Designing a minibinder against a Rhodopseudomonas PilT domain protein

Target, the PilT protein domain protein from Rhodopseudomonas: MTTFVDTNIIGYLIDPEEEMHDWAKRAVEERRQHGPLVICDIVYSEFSVTMSDVRETNEIVTELALERLPFSDEVLFRAGQAFKAYKRRGGTKTNVLADHLIGAQAEVEGAPLLTNNARDYRSSFPNVTIIAPPPKQATA

Starting binder: NEEAEMWVRLWKRWLLKVQREGARLTREALERGDYEEAERLARKYTRRAARIKAFIAEAEREAQ

Here is the predicted structure of the unmutated complex.
Amino acid sequence: MTTFVDTNIIGYLIDPEEEMHDWAKRAVEERRQHGPLVICDIVYSEFSVTMSDVRETNEIVTELALERLPFSDEVLFRAGQAFKAYKRRGGTKTNVLADHLIGAQAEVEGAPLLTNNARDYRSSFPNVTIIAPPPKQATA
Amino acid sequence: NEEAEMWVRLWKRWLLKVQREGARLTREALERGDYEEAERLARKYTRRAARIKAFIAEAEREAQ
């Protein structure tokens, strides 16, 4: 079974100093036993912000054994509809958000999404299975 | 085993990135004459590198 991976997970995986590194590592190790880990072009683009060039970016994708899946027309249309609903709820952004595309692809493909922040997806994509770290305990 | 080797390669890549970043930031501070900042950066990045090296060493033992 395919698992889609969002941008922050890649950051956690490559940096052992990240607080969420151990959680992300265990999650990826578990999901890889069920099928491929897949990223979309928006995730590649967002993660590339901290890379020096295309070669370094591609090396990380290869080293993590991440597969790539382009957006279908169905995914693109669904992301547009998610943006429309976001605006109707009072959203202030003027463009389709990366989360709309990422969540739409997971929904259309019927696959779980590995993310650090379930809140980003829950409103627009309530039927997508989210794999996320447990919430932090509140401090007094 | 194969997954443990993957993590070791990734952490070694991260170590090089941290060392390069530390060298770059320290050089930039030196170029602007901010010697206190340069010293602080060198200590910070030495500590970061030491922690990452400890992760790598532990993982290499487990991969054997």

All structures here, and every gain, loss or lack of change in stability, are computed estimates rather than measurements.

Trial 1 makes the swaps Trp11→Tyr + Arg13→Leu + Lys17→Val in the binder's first helix, and together they are predicted to stabilize the complex greatly. Tyr11 keeps tryptophan's contact with target Pro16 and hydrogen bond to target His21, but no longer reaches Lys25. Leu13 gives up salt bridges to target Glu59 and Glu63 and lies against both, as well as Ile60. Val17 rests on target Glu56, replacing lysine's salt bridge there and its hydrogen bond to the Thr50 backbone. Meanwhile, binder Arg20 pairs with Glu56, and binder Arg48 with target Asp15. Nonpolar contact may suit this surface despite its acidity, though no single swap can take the credit. This becomes the working design.

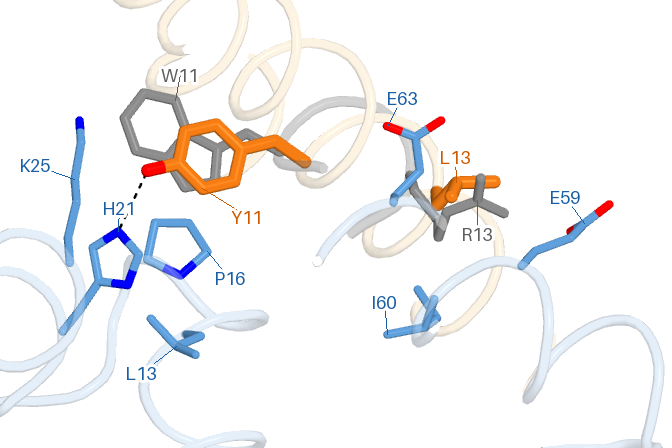
Trp11→Tyr and Arg13→Leu near target Pro16, His21, Glu59, Ile60 and Glu63, with old side chains gray, new ones orange and target residues blue. The close-ups each come from a single predicted structure, whose polar contacts are dashed; only those that persist from model to model count as bonds in the text.

Trial 2, Met6→Phe + Arg9→Leu + Arg20→Met, is predicted to destabilize the complex severely. The variant cannot be placed reliably on the target, so its contacts are unknown. Met6 only grazes the target, but Arg9 and Arg20 form salt bridges with target Glu63 and Glu56, and removing those charges is a plausible cause.

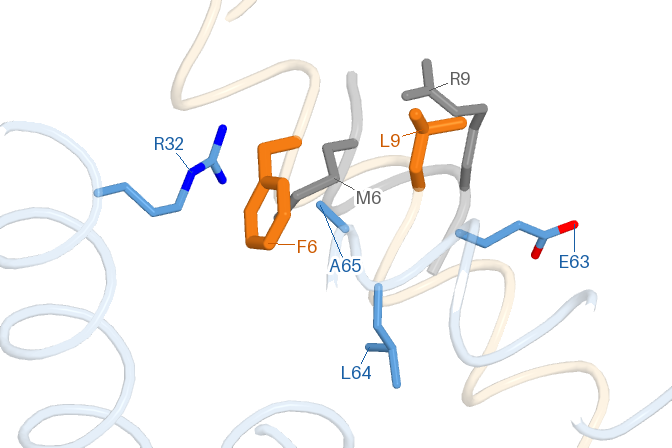
Met6→Phe and Arg9→Leu, with target Arg32, Glu63, Leu64 and Ala65.

Trial 3 tries Arg51→Val in the binder's second helix, leaving predicted stability about the same. Valine still touches target Glu17 but cannot form arginine's salt bridge, which suggests that this pairing adds little. The working design keeps Arg51.

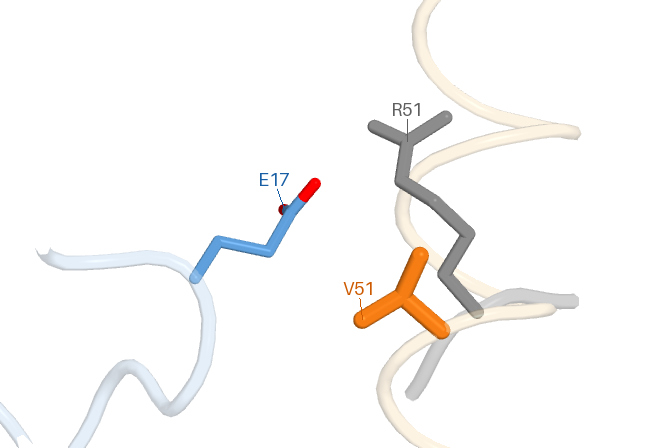
Arg51→Val beside target Glu17.

In trial 4, Met6→Leu + Trp7→Phe + Arg9→Asn is predicted to destabilize the complex sharply. Phe7 sits against target Leu13, His21 and Lys25, but lacks the indole NH that tryptophan offers to target Glu29. Asn9 loses the salt bridge to target Glu63 and, like Leu6, only brushes that residue. Either lost polar interaction could matter.

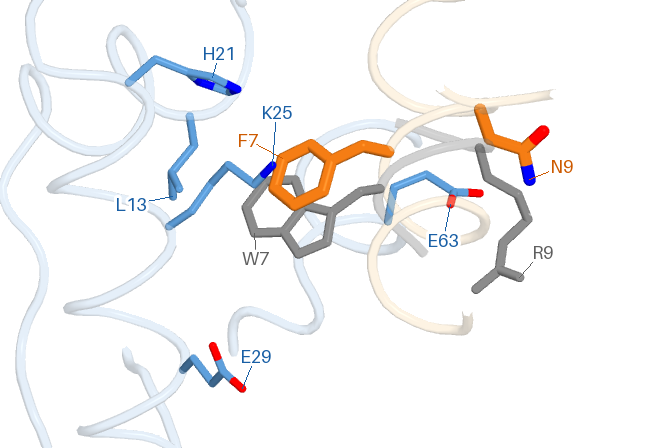
Trp7→Phe and Arg9→Asn, with target Leu13, His21, Lys25, Glu29 and Glu63.

Trial 5 is Tyr11→Met, and a large destabilization is predicted. Methionine keeps the contact with target Pro16 but neither touches nor hydrogen-bonds to target His21. A flexible chain seems a poor substitute for a flat ring with a polar tip.

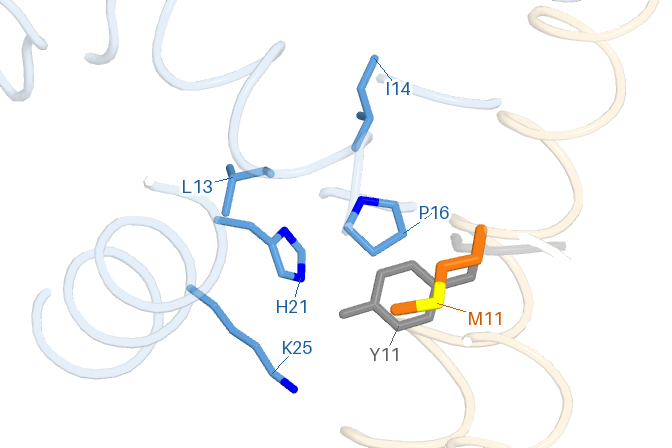
Tyr11→Met near target Pro16 and His21.

Trial 6 combines Met6→Glu + Trp7→Ile + Leu10→Trp, which is predicted to destabilize the complex heavily. No dependable binding arrangement emerges, so any explanation rests on the old contacts. Isoleucine cannot supply Trp7's hydrogen bond to target Glu29, Glu6 brings negative charge toward target Glu63, and Trp10 adds bulk where leucine nestles among target Ile14, Ile60, Glu63 and Leu64.

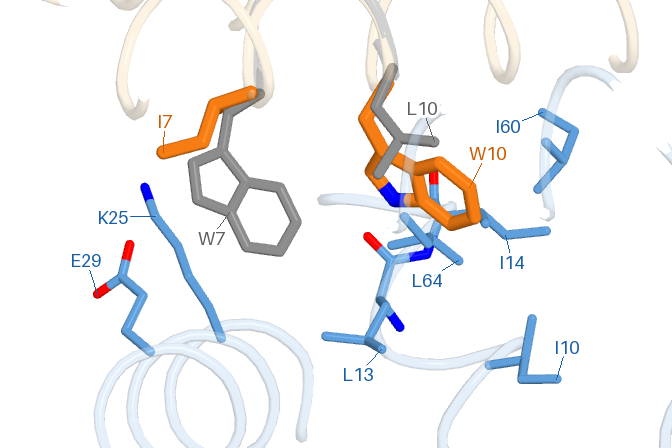
Leu10→Trp and Trp7→Ile laid onto the earlier design's pose, with target Leu13, Ile14, Lys25, Glu29, Ile60 and Leu64.

With Leu13→Ile on the binder, trial 7 shows no appreciable change in predicted stability. Isoleucine holds on to target Glu59 and Ile60 but lets go of Glu63, while binder Trp7 gains contact with target His21. Either branched shape appears acceptable, and Leu13 stays.

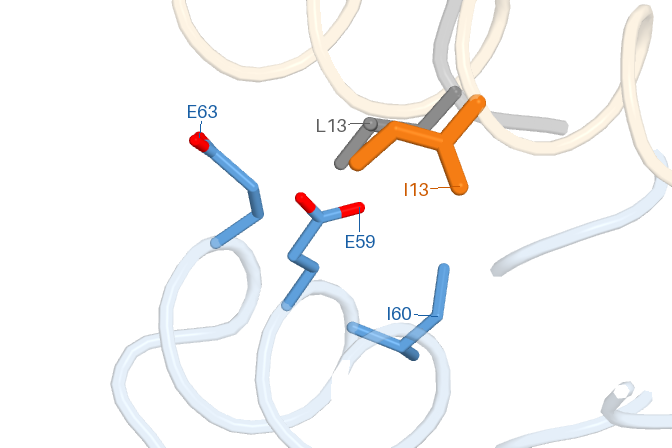
Leu13→Ile against target Glu59, Ile60 and Glu63.

Trial 8 puts Leu13→Gly at the same position and is predicted to destabilize the complex greatly. Glycine makes no lasting contact where leucine covers target Glu59, Ile60 and Glu63. Taken with the isoleucine result, this suggests that the site needs nonpolar bulk. Glycine's flexibility may also loosen the binder's helix.

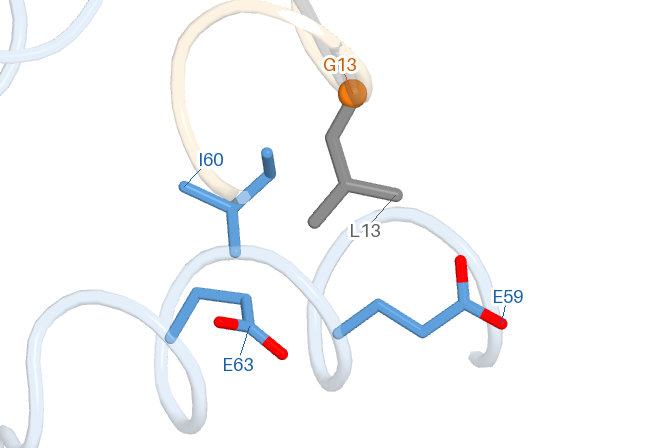
Leu13→Gly, with target Glu59, Ile60 and Glu63.

For trial 9, Tyr11→Leu, the prediction is a strongly destabilized complex. Like methionine, leucine touches target Pro16 and loses target His21 altogether. Hydrophobicity alone apparently does not serve this position.

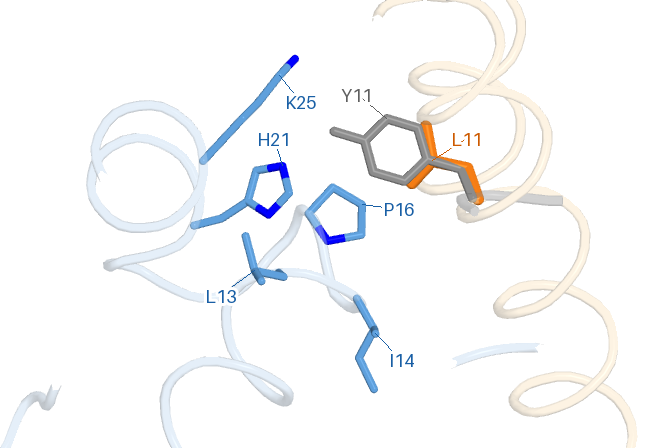
Tyr11→Leu near target Pro16 and His21.

Trial 10 makes Phe55→Arg in the second helix, with an essentially neutral predicted effect. Arginine retains the contact with target Pro16, and adds a hydrogen bond to its backbone and a salt bridge to target Asp22. It also approaches the positive charge of target Lys25, which may cancel those gains. Phe55 is kept.

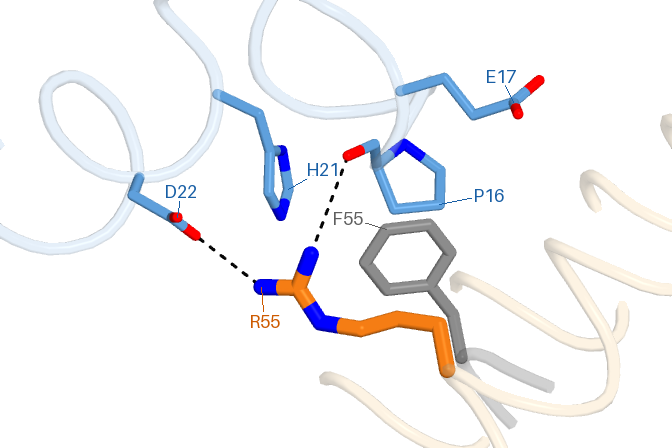
Phe55→Arg among target Pro16, Glu17, His21 and Asp22.

In trial 11, Arg48→Met is predicted to destabilize the complex. Arginine reaches from the second helix to form a salt bridge with Asp15 in a target loop, whereas methionine finds no consistent partner. This charge pair seems to matter more than the one made by binder Arg51.

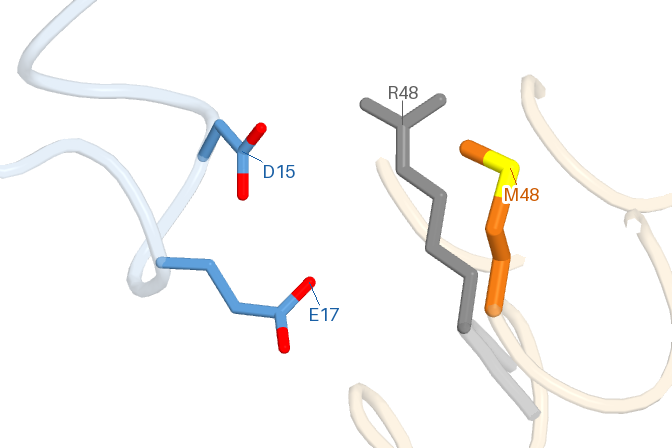
Arg48→Met, with target Asp15 and Glu17.

Trial 12 tests Leu10→Trp alone, and the complex is predicted to be destabilized. Tryptophan keeps leucine's contacts with target Ile14, Ile60, Glu63 and Leu64 and even hydrogen-bonds to the Ile14 backbone. Its neighbors shift, however. Binder Trp7 and Glu3 gain contacts, but binder Arg9, Leu13 and Val17 lose their close fit to target Glu63, Ile60 and Glu56, respectively. The large ring may wedge that stretch of helix away.

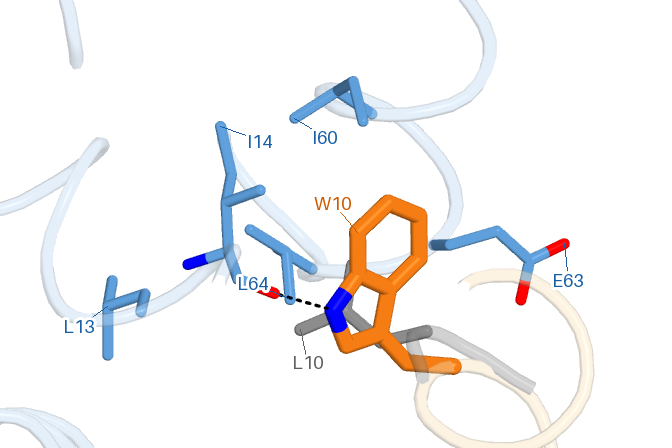
Leu10→Trp among target Ile14, Ile60, Glu63 and Leu64.

Arg48→Tyr, in trial 13, is predicted to destabilize the complex. Tyrosine hydrogen-bonds to target Asp15 and lies against both Asp15 and Glu17, but the salt bridge is gone. As with methionine, the likely shortcoming is the lack of positive charge at this acidic loop.

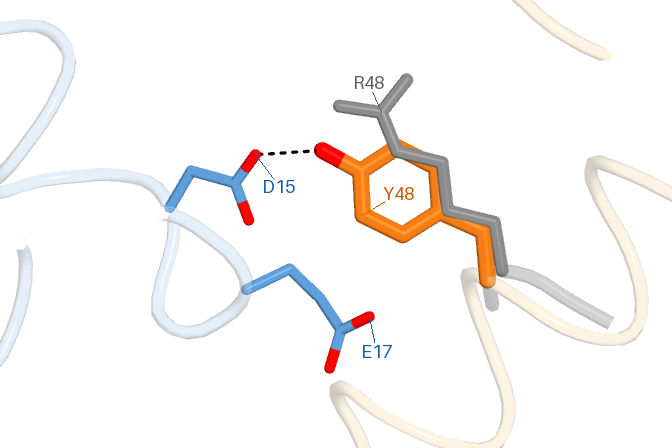
Arg48→Tyr beside target Asp15 and Glu17.

Trial 14 brings Leu10→Val, which is predicted to stabilize the complex. Valine no longer reaches target Ile60 but still meets Ile14, Glu63 and Leu64, and binder Trp7 now touches Leu64 too. A compact side chain may let the helix settle better, which fits the tryptophan result. Val10 joins the working design.

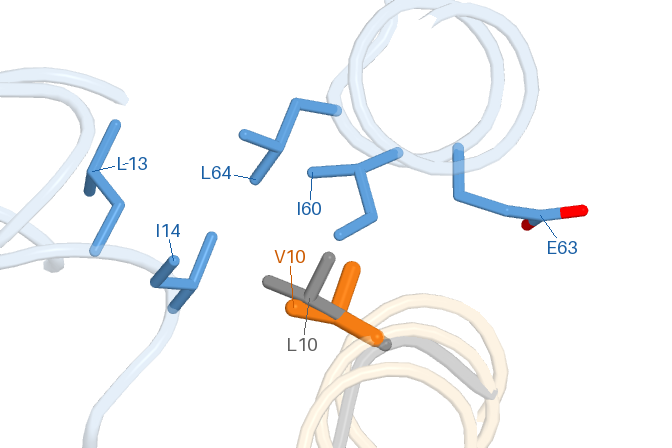
Leu10→Val among target Ile14, Ile60, Glu63 and Leu64.

In trial 15 the swap is Tyr11→Phe, and it is predicted to destabilize the complex. The ring still lies against target Pro16 and His21, but without the hydroxyl there is no hydrogen bond to His21. The drop is smaller than with methionine or leucine, although those were tried before Val10 came in, so ring and hydroxyl both appear to contribute.

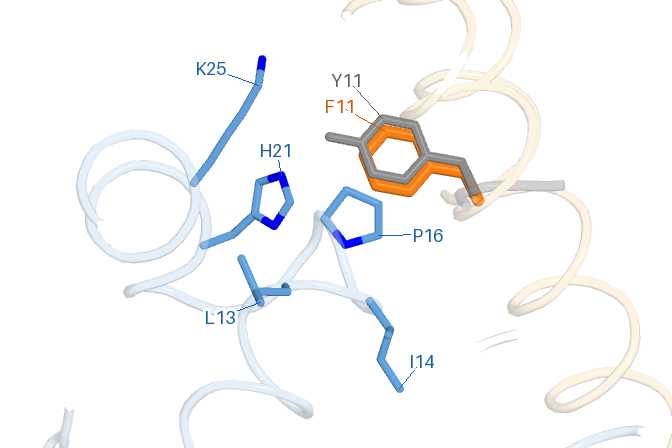
Tyr11→Phe near target Pro16 and His21.

Trial 16 takes Met6→Phe by itself, and the prediction is a stabilized complex. Where methionine only skims target Arg32 and Glu63, phenylalanine rests against both and reaches Leu64, probably filling underused space. Binder Trp7 trades target Leu64 for His21, and binder Val17 loses a contact with target Met51. Phe6 enters the working design. This hints that the arginine swaps caused the loss in trial 2, though that variant also had Leu10.

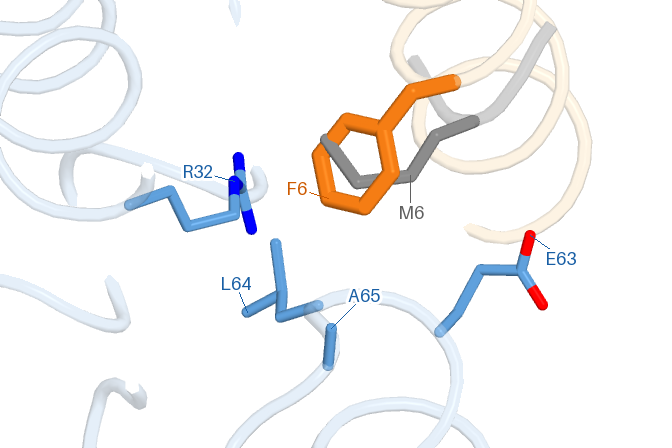
Met6→Phe against target Arg32, Glu63 and Leu64.

Trial 17, Tyr11→Trp + Val17→His + Arg48→Pro, is predicted to destabilize the complex by a wide margin. Binder His17 touches target Met51 and hydrogen-bonds to Glu56 and the Thr50 backbone. However, Trp11 sits on target Pro16 and His21 without a hydrogen bond this time, and Pro48 loses the salt bridge to target Asp15, only grazing Glu17. Proline may also distort the second helix, but the effects cannot be separated.

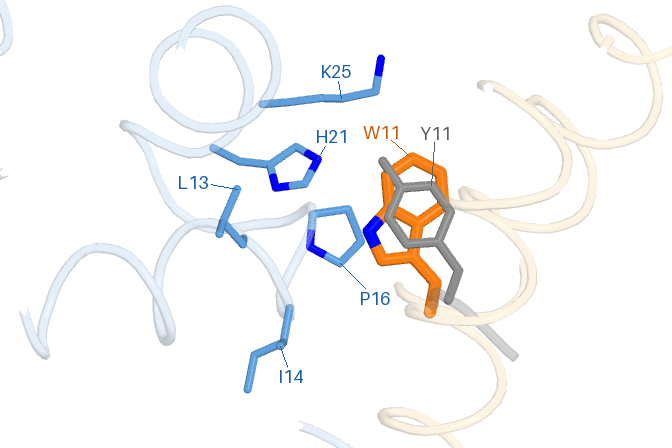
Tyr11→Trp near target Pro16 and His21.

Trial 18 makes Val10→Leu + Trp14→Ile + Arg48→Lys, and destabilization is predicted. Leu10 now touches only target Leu64. Binder Ile14 keeps tryptophan's contact with the target's own Ile14 but loses its contact and hydrogen bond with Asp15. Lys48, though positive, forms no persistent interaction. Asp15 thus loses both binder partners, a possible cause alongside the reversal of the valine swap.

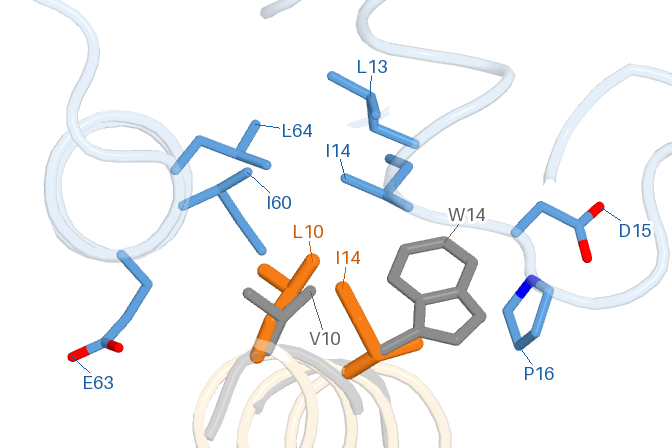
Val10→Leu and Trp14→Ile, with target Ile14, Asp15, Glu63 and Leu64.

Trial 19 is Val10→Met + Arg51→Glu + Phe55→His, a set predicted to destabilize the complex strongly. Met10 meets the same target residues as valine, although binder Arg9 fits less closely against target Glu63. His55 stays on target Pro16 and adds a hydrogen bond to Glu17. Glu51 replaces the salt bridge to target Glu17 with two negative charges side by side. Since valine is tolerated at 51, repulsion is a likelier problem than the missing bridge, and extra bulk at 10 may contribute.

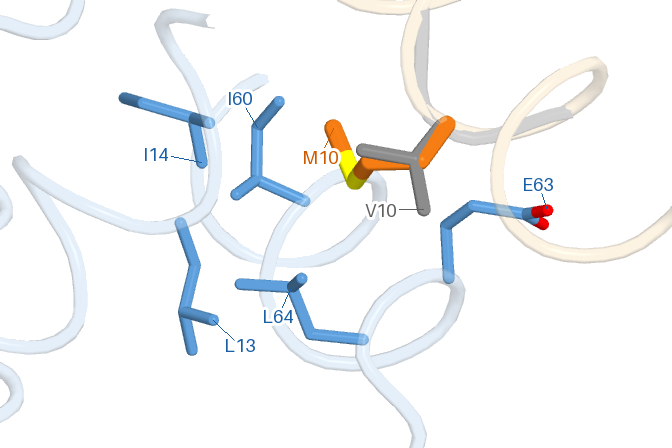
Val10→Met among target Ile14, Glu63 and Leu64.

The best design overall is the one from trial 16, carrying Met6→Phe + Leu10→Val + Trp11→Tyr + Arg13→Leu + Lys17→Val. Its interface is modelled with confidence, and the complex is predicted to be far more stable than with the starting binder.

Final binder: NEEAEFWVRVYKLWLLVVQREGARLTREALERGDYEEAERLARKYTRRAARIKAFIAEAEREAQ

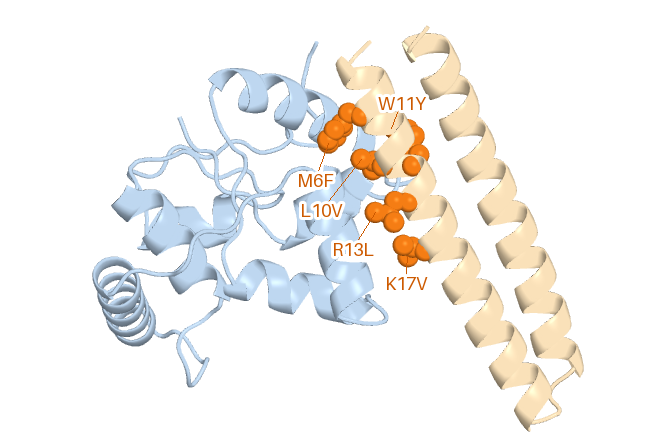
The whole final complex, with the target pale blue, the binder pale orange and side chains that differ from the start as orange spheres.

For this target, the predictions favor an interface carried mainly by the binder's first helix, with nonpolar side chains of the right size. Binder position 6 does well with phenylalanine against target Arg32, Glu63 and Leu64, position 10 with a compact valine between target Ile14 and Leu64, and position 13 with leucine or isoleucine over target Ile60. Position 11 favors tyrosine, whose ring covers target Pro16 and His21 while its hydroxyl bonds to His21.

Around that core, the predictions favor arginine at binder position 48, paired with target Asp15. Binder Trp7 and Trp14, hydrogen-bonded to target Glu29 and Asp15, and binder Arg9 and Arg20, paired with target Glu63 and Glu56, also look worth keeping, as does Val17, though these positions were changed only in combinations. Positions 51 and 55 seem more forgiving. The predictions argue against tryptophan at 10, aliphatic side chains at 11, glycine at 13, uncharged residues at 48 and, more tentatively, a negative charge at 51 facing target Glu17.